A nanobody against an EssD-like protein from Flavobacterium

The starting design was a 117-residue nanobody set against a type VII secretion system EssD-like domain-containing protein from an unclassified Flavobacterium, possibly a single domain of it. Every structure and effect on binding described here came from computation, not experiment.

Target sequence: MKKIFYFLFFLISVAMNAQNEPYDFSDLDTREKVISKAKTSSALQRNLLISEEFNGKDEFMNIVYITKEAAEKKLKIEERIIESLNQGKELSIQINPIYKGKSFVPEKIIIQISGDENFTEEILVW

Starting nanobody, numbered sequentially rather than by an antibody scheme: EVQLVESGGGLVQTGGSLRLSCTASGSISSFSAMGWYRQVPGTQYELVAGILSNDKASYEDSVKGRFTISRDNAKNTLYLQMNSLKPEDTGMYYCAGLDVTGAEISWGQGTQVTVSS

A model of the two together, with the target as the first chain:
């Protein structure tokens, strides 16, 4: 009984750690490596920092490479912002990618909203 | 609204050098990325070099090893050092930047670079 209980607890701990294994993109220190990684792996995808919903353009300066999870969270935050704008709220939007070391993949994206609503969202990439 | 103004273009012989400058009317530290673009008449704009806020640079293949992008936040200036110039480098060169505070791309008016054989 005691032995079986400890074994089950250990399995849960291992599973939880495996679920949250962090990405490491520190070796993607050229744009070519990031583009290649995005083409050959589901770990990264091309994303417009300022999405087309906000009139973002497909230009070098507006392109980031982020995880699927980060892109999904970004989309959810953008849907919240769009809903507020459709309700007639006046908002100022700041979108800032924060890089780690020499990587071309941002560590995180910070979205700051001010005006009729005030909030900050942090989107962790790696 | 930050304005970008290019300078340093001109006529130079093959093998020569030029340094382009792009001076901002405000702080360039608020740009998440900046770049130099060029256009040869009758063609599309092409990115020549780009720089991220961590100072990591990306270059078009034809200019790698010859061109260097850099910036000086204290002077609010982006630079493009162009060495070993070729006639193929002839074009109008534009500075651009994405300002995180306005969520908008700012473009300069361009500076002409002409490389003679």
């Amino acid at each position: 009984m005691k032995k079986i209980f400890y074994f089950l607890f250990f399995l849960i701990s291992v599973a939880m750690n495996a679920q949250n294994e962090p990405y490491d993109f520190s070796d993607l220190d050229t744009r070519e490596k990031v583009i290649s990684k995005a083409k050959t792996s589901s770990a990264l995808q091309r994303n417009l920092l300022i999405s087309e919903e906000f009139n973002g353009k497909d230009e070098f300066m507006n392109i980031v490479y982020i995880t699927k999870e980060a892109a999904e969270k970004k989309l959810k935050i953008e849907e919240r912002i769009i809903e507020s704008l459709n309700q007639g709220k006046e908002l100022s939007i700041q979108i800032n990618p924060i890089y780690k070391g020499k990587s071309f993949v941002p560590e995180k994206i910070i979205i700051q909203i001010s005006g009729d609503e005030n909030f900050t969202e942090e989107i962790l990439v790696w | 609204e930050v304005q970008l103004v290019e300078s340093g273009g001109g006529l130079v012989q093959t093998g020569g050098s030029l340094r382009l400058s792009c001076t901002a009317s405000g702080s360039i530290s608020s740009f998440s990325a900046m770049g130099w673009y060029r256009q040869v008449p009758g063609t599309q704009y092409e990115l020549v070099a780009g720089i991220l806020s961590n100072d990591k640079a990306s270059y078009e293949d034809s200019v790698k090893g010859r061109f260097t992008i850099s910036r000086d936040n204290a002077k609010n200036t982006l630079y493009l050092q162009m060495n070993s110039l070729k006639p193929e480098d002839t074009g109008m060169y534009y500075c651009a930047g994405l300002d995180v505070t306005g969520a908008e791309i700012s473009w300069g008016q361009g500076t002409q670079v002409t490389v003679s054989s």

The binder's CDR2 lay against the target's Y99-to-F104 loop. Its A33, Y37, L47, A96 and L98 gathered around the target's helical F60 and M61, while V100 in CDR3 made a backbone hydrogen bond with I95 in a target strand. The framework's K64 formed a salt bridge with the target's E32.

With S32F, the first candidate was expected to bind far less tightly than the starting design. This CDR1 serine had packed against the target's P97, and with phenylalanine no reliable pose emerged. The ring probably needed more room than the site offered.

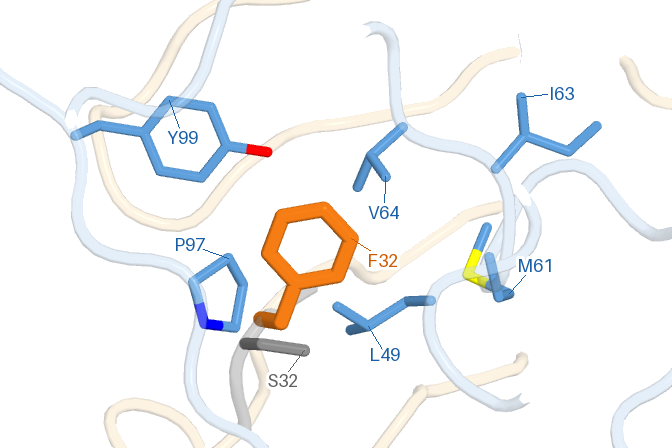
S32F near the target's P97, Y99 and M61, with the old side chain gray, the new one orange and target residues blue. Only one of the repeated predictions is pictured each time, with dashes for its possible hydrogen bonds; the text counts only contacts that most of the models share.

Carrying S29L, the binder was predicted to outbind the starting design. Neither serine nor leucine at this CDR1 position touched the target consistently, so the contacts did not explain the gain. This candidate became the working design.

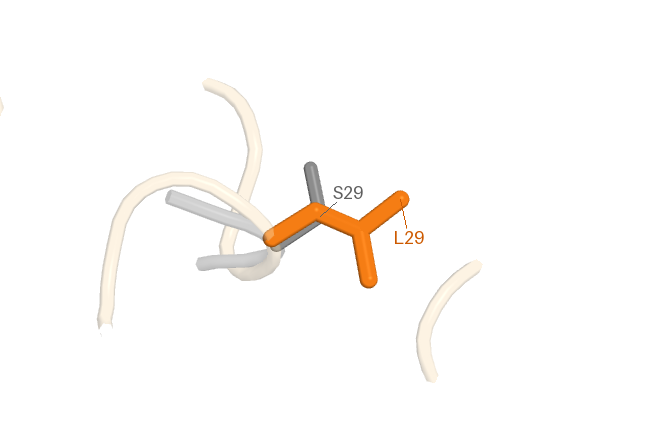
S29L, with no target residue near enough to be drawn.

For A57T, predicted affinity fell below that of the working design. Both side chains only grazed the target's F104 from CDR2, leaving no evident cause, and alanine stayed.

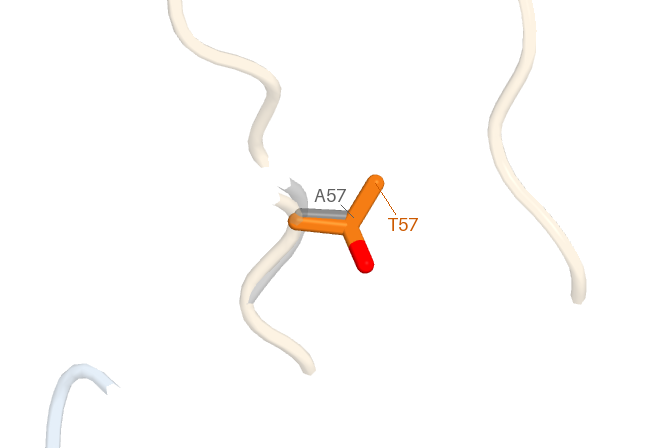
A57T, with no target residue in drawing range.

The S58I candidate looked like a large step backward in predicted binding. The CDR2 serine had rested against the target's R31, whereas isoleucine gave no dependable model of the complex. A branched, wholly apolar side chain may have fitted poorly beside that arginine.

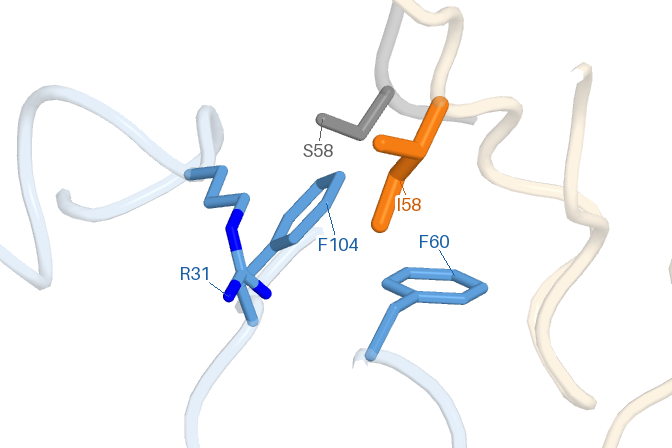
S58I beside the target's R31, F60 and F104.

With G50S/L98S, the binder was expected to bind much more weakly. G50 in CDR2 had brushed the target's F60, and L98 in CDR3 had packed on its I50 and M61. The candidate found no convincing pose. Crowding at the glycine or loss of the leucine's hydrophobic surface could have been responsible.

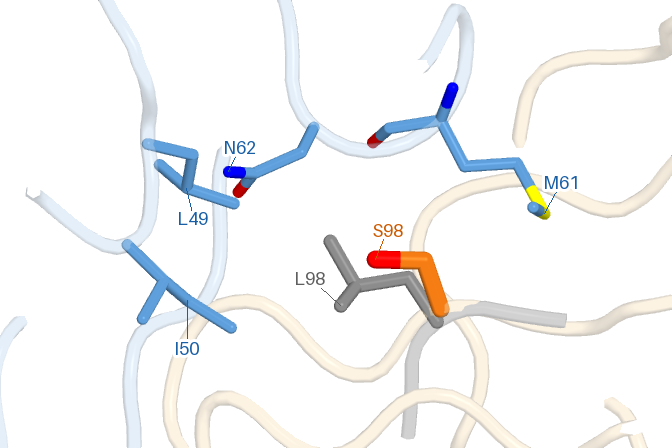
L98S, overlaid on the earlier pose, among the target's L49, I50, M61 and N62.

A binder containing A33F/A57I was predicted to fall far short of the working design. A33 in CDR1 had sat against the target's M61 and A57 at the edge of its F104, but the enlarged pair could not be placed with confidence. A ring crowding M61 was a plausible cause, though neither mutation was tested alone.

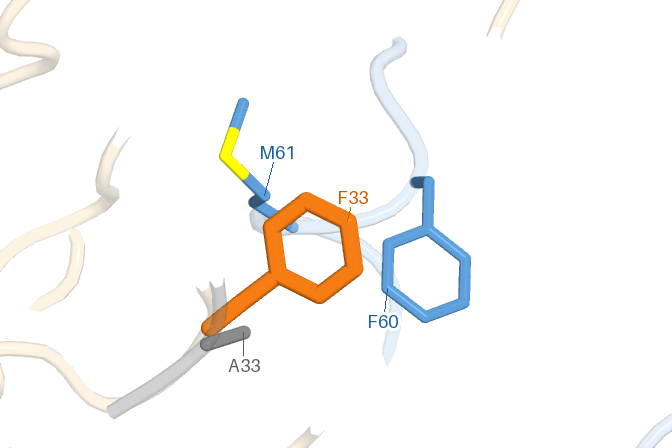
A33F, overlaid on the earlier pose, beside the target's F60 and M61.

For K56A, computed affinity improved. The CDR2 lysine had hydrogen-bonded to the backbone of the target's D29 and lain against D29, K102 and F104. Alanine kept only F104, while the binder's S58 also settled on that ring and its L98 left the target's I50. Removing a flexible, positive side chain from beside the target's K102 may have outweighed the lost hydrogen bond. K56A joined S29L in the working design.

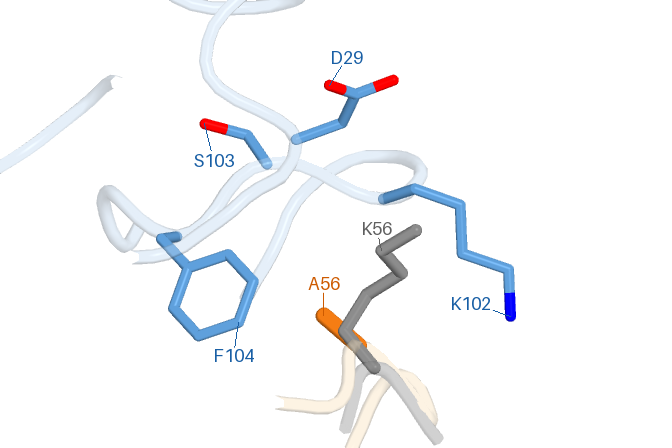
K56A near the target's D29, K102, S103 and F104.

The S53E candidate appeared to be a setback for predicted binding. The CDR2 serine had scarcely reached the target's P97 and Y99, whereas glutamate packed on Y99 and hydrogen-bonded to its backbone. However, the backbone bond between the binder's V100 and the target's I95 disappeared, suggesting that the local gain came at CDR3's expense. Serine was kept.

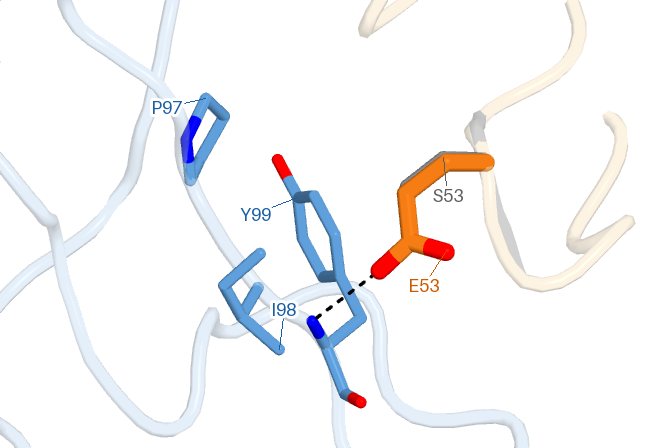
S53E beside the target's P97, I98 and Y99.

With A103W, the binder was expected to bind about as tightly as before. The CDR3 alanine had touched the target's I50. Tryptophan extended this to F54, I93 and I95 and hydrogen-bonded to the I93 backbone. The apolar patch evidently had room for an indole, but the added contacts brought no net benefit, and the mutation was not adopted.

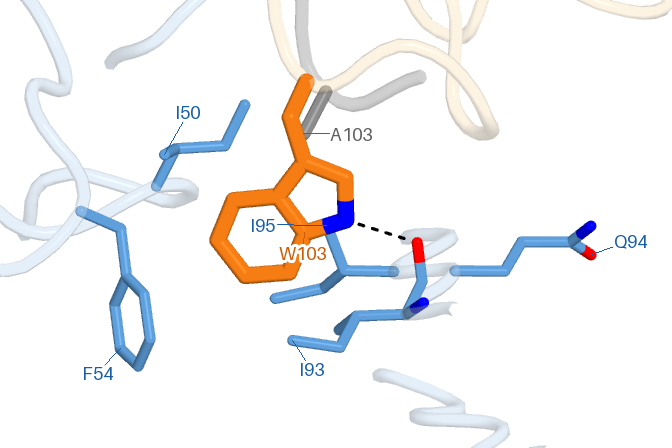
A103W among the target's I50, F54, I93, Q94 and I95.

With Y59V included, the binder was predicted to track the working design closely. The CDR2 tyrosine had only skimmed the target's E32, and valine made no lasting contact. The binder's E60 gained a salt bridge to the target's R31 while its S58 lost the target's F60, changes that may have offset each other. Tyrosine remained.

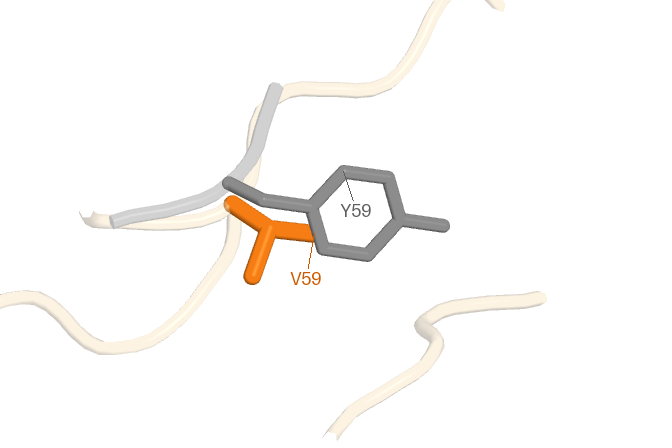
Y59V, with no target residue close enough to show.

For L98F/V100A, modelled affinity diminished. In CDR3, leucine had packed on the target's M61 and N62, while phenylalanine kept M61 and traded N62 for L49 and I50. Alanine preserved valine's backbone bond to the target's I95 and its contact with N96, but lost the packing on Q94 and I95. Either the shifted ring or the thinner cover of the strand could have been costly, and both mutations were set aside.

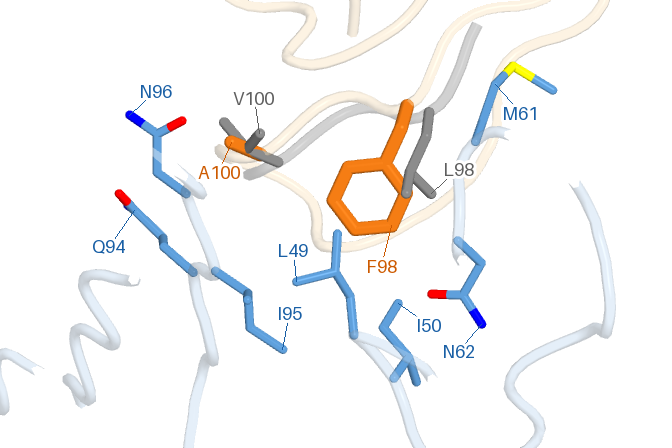
L98F/V100A with the target's L49, I50, M61, N62 and Q94 to N96.

The S58H/I105T candidate looked like an improvement in predicted binding. Histidine met the same target residues as serine had, R31, F60 and F104. Threonine in CDR3 largely withdrew from the target's E59 and M61, where isoleucine had packed, and the binder's L98 regained the target's I50. A flat, polar ring might suit an arginine and aromatic neighbours better than isoleucine had at position 58, but the gain could not be assigned to either mutation. Both entered the working design.

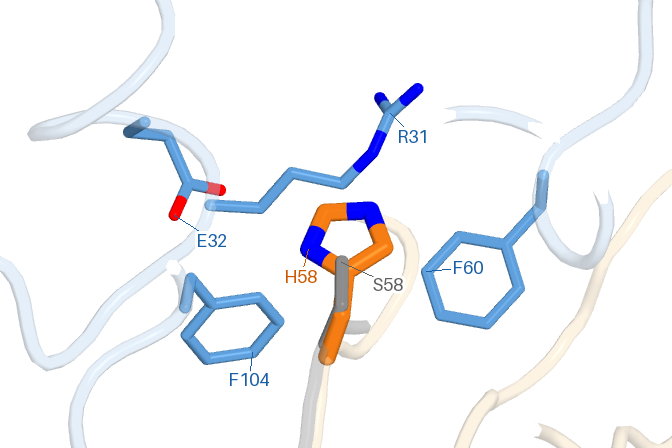
S58H among the target's R31, E32, F60 and F104.

With A57T on this new background, the binder was expected to bind about as tightly as the working design. Threonine again merely grazed the target's F104, and the binder's L98 lost the target's N62. The contacts did not show why the earlier penalty had gone. Alanine was retained.

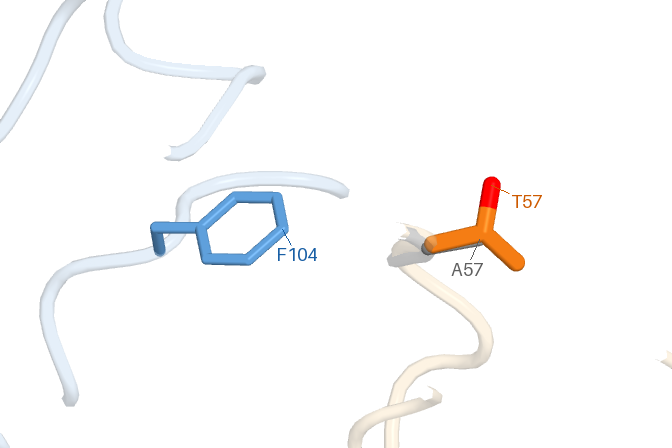
A57T beside the target's F104.

Carrying A57T/E104S, the binder was predicted to keep pace with the working design. Position 57 stayed at the fringe of the target's F104. In CDR3, the glutamate had no stable partner and serine lightly touched the target's I50, while the binder's W107 gained contact with the target's M61. Both mutated positions seemed peripheral, and neither change was kept.

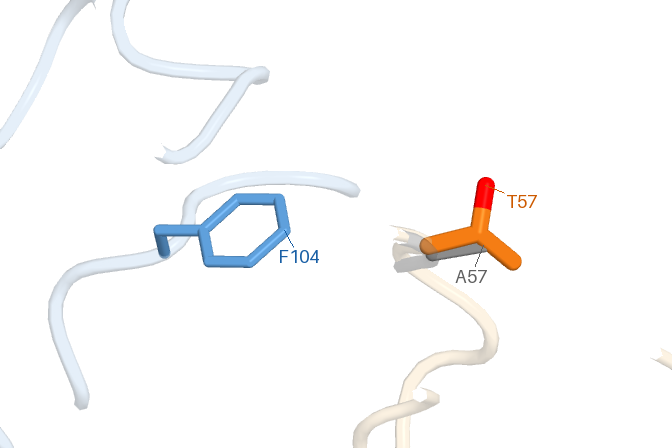
A57T, from the A57T/E104S candidate, next to the target's F104.

For L98S alone, predicted affinity dropped sharply. Leucine had spanned the target's I50, M61 and N62, but serine reached only M61. The binder's L52, A96 and A103 also lost their packing on the target's F60, M61 and I50, respectively. The leucine thus appeared to seat the surrounding interface, and its loss might have sufficed to undo G50S/L98S. It stayed in place.

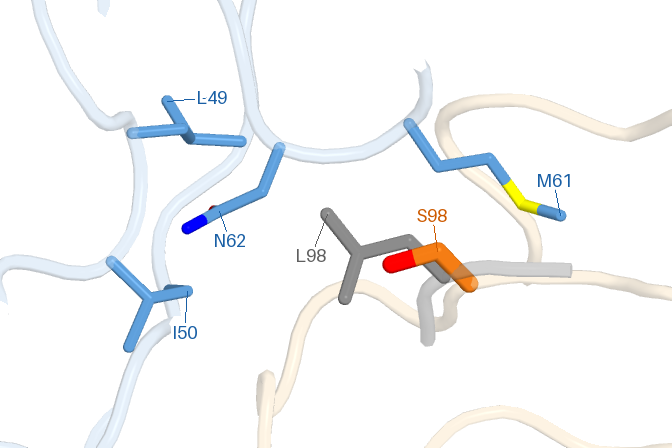
L98S facing the target's L49, I50, M61 and N62.

The L52F candidate looked like a step backward in modelled binding. The CDR2 leucine had nestled among the target's F60, Y99 and F104. Phenylalanine kept these and reached R31, but the binder's L98 lost the target's I50. The larger ring may have nudged the binder out of its best fit, and leucine was kept.

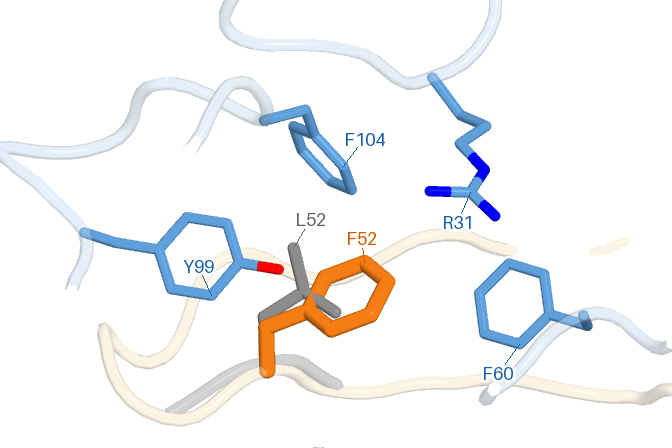
L52F among the target's R31, F60, Y99 and F104.

The best design overall was S29L/K56A/S58H/I105T, which had a confidently modelled interface and was predicted to bind far better than the starting design.

Final sequence: EVQLVESGGGLVQTGGSLRLSCTASGSILSFSAMGWYRQVPGTQYELVAGILSNDAAHYEDSVKGRFTISRDNAKNTLYLQMNSLKPEDTGMYYCAGLDVTGAETSWGQGTQVTVSS

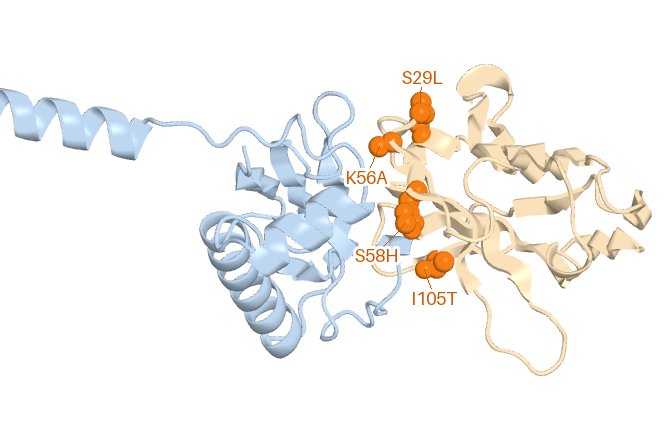
The final complex, with the target pale blue, the binder pale orange and the side chains changed from the start as orange spheres.

The predictions favored a binder that covered the target's I50, F60, M61, Y99 and F104 with closely fitted, moderately sized side chains. Leucine was preferred at binder position 98, against the target's I50, M61 and N62, and at 52, within its aromatic cluster. The binder's N54 hydrogen-bonded to the backbone of the target's G101 and S103, its V100 paired with the target's I95, and its K64 bridged to the target's E32. All of these persisted in the final design, although their individual worth was not tested.

The predictions also favored small residues at binder position 32, at 56 and probably at 33, histidine at 58 together with threonine at 105, and, for no visible reason, leucine at 29. They argued against phenylalanine at 32 or 52, isoleucine at 58, glutamate at 53 and serine at 98. Extra contacts alone did not improve predicted binding, and were best avoided when they cost CDR3 its existing hold on the target.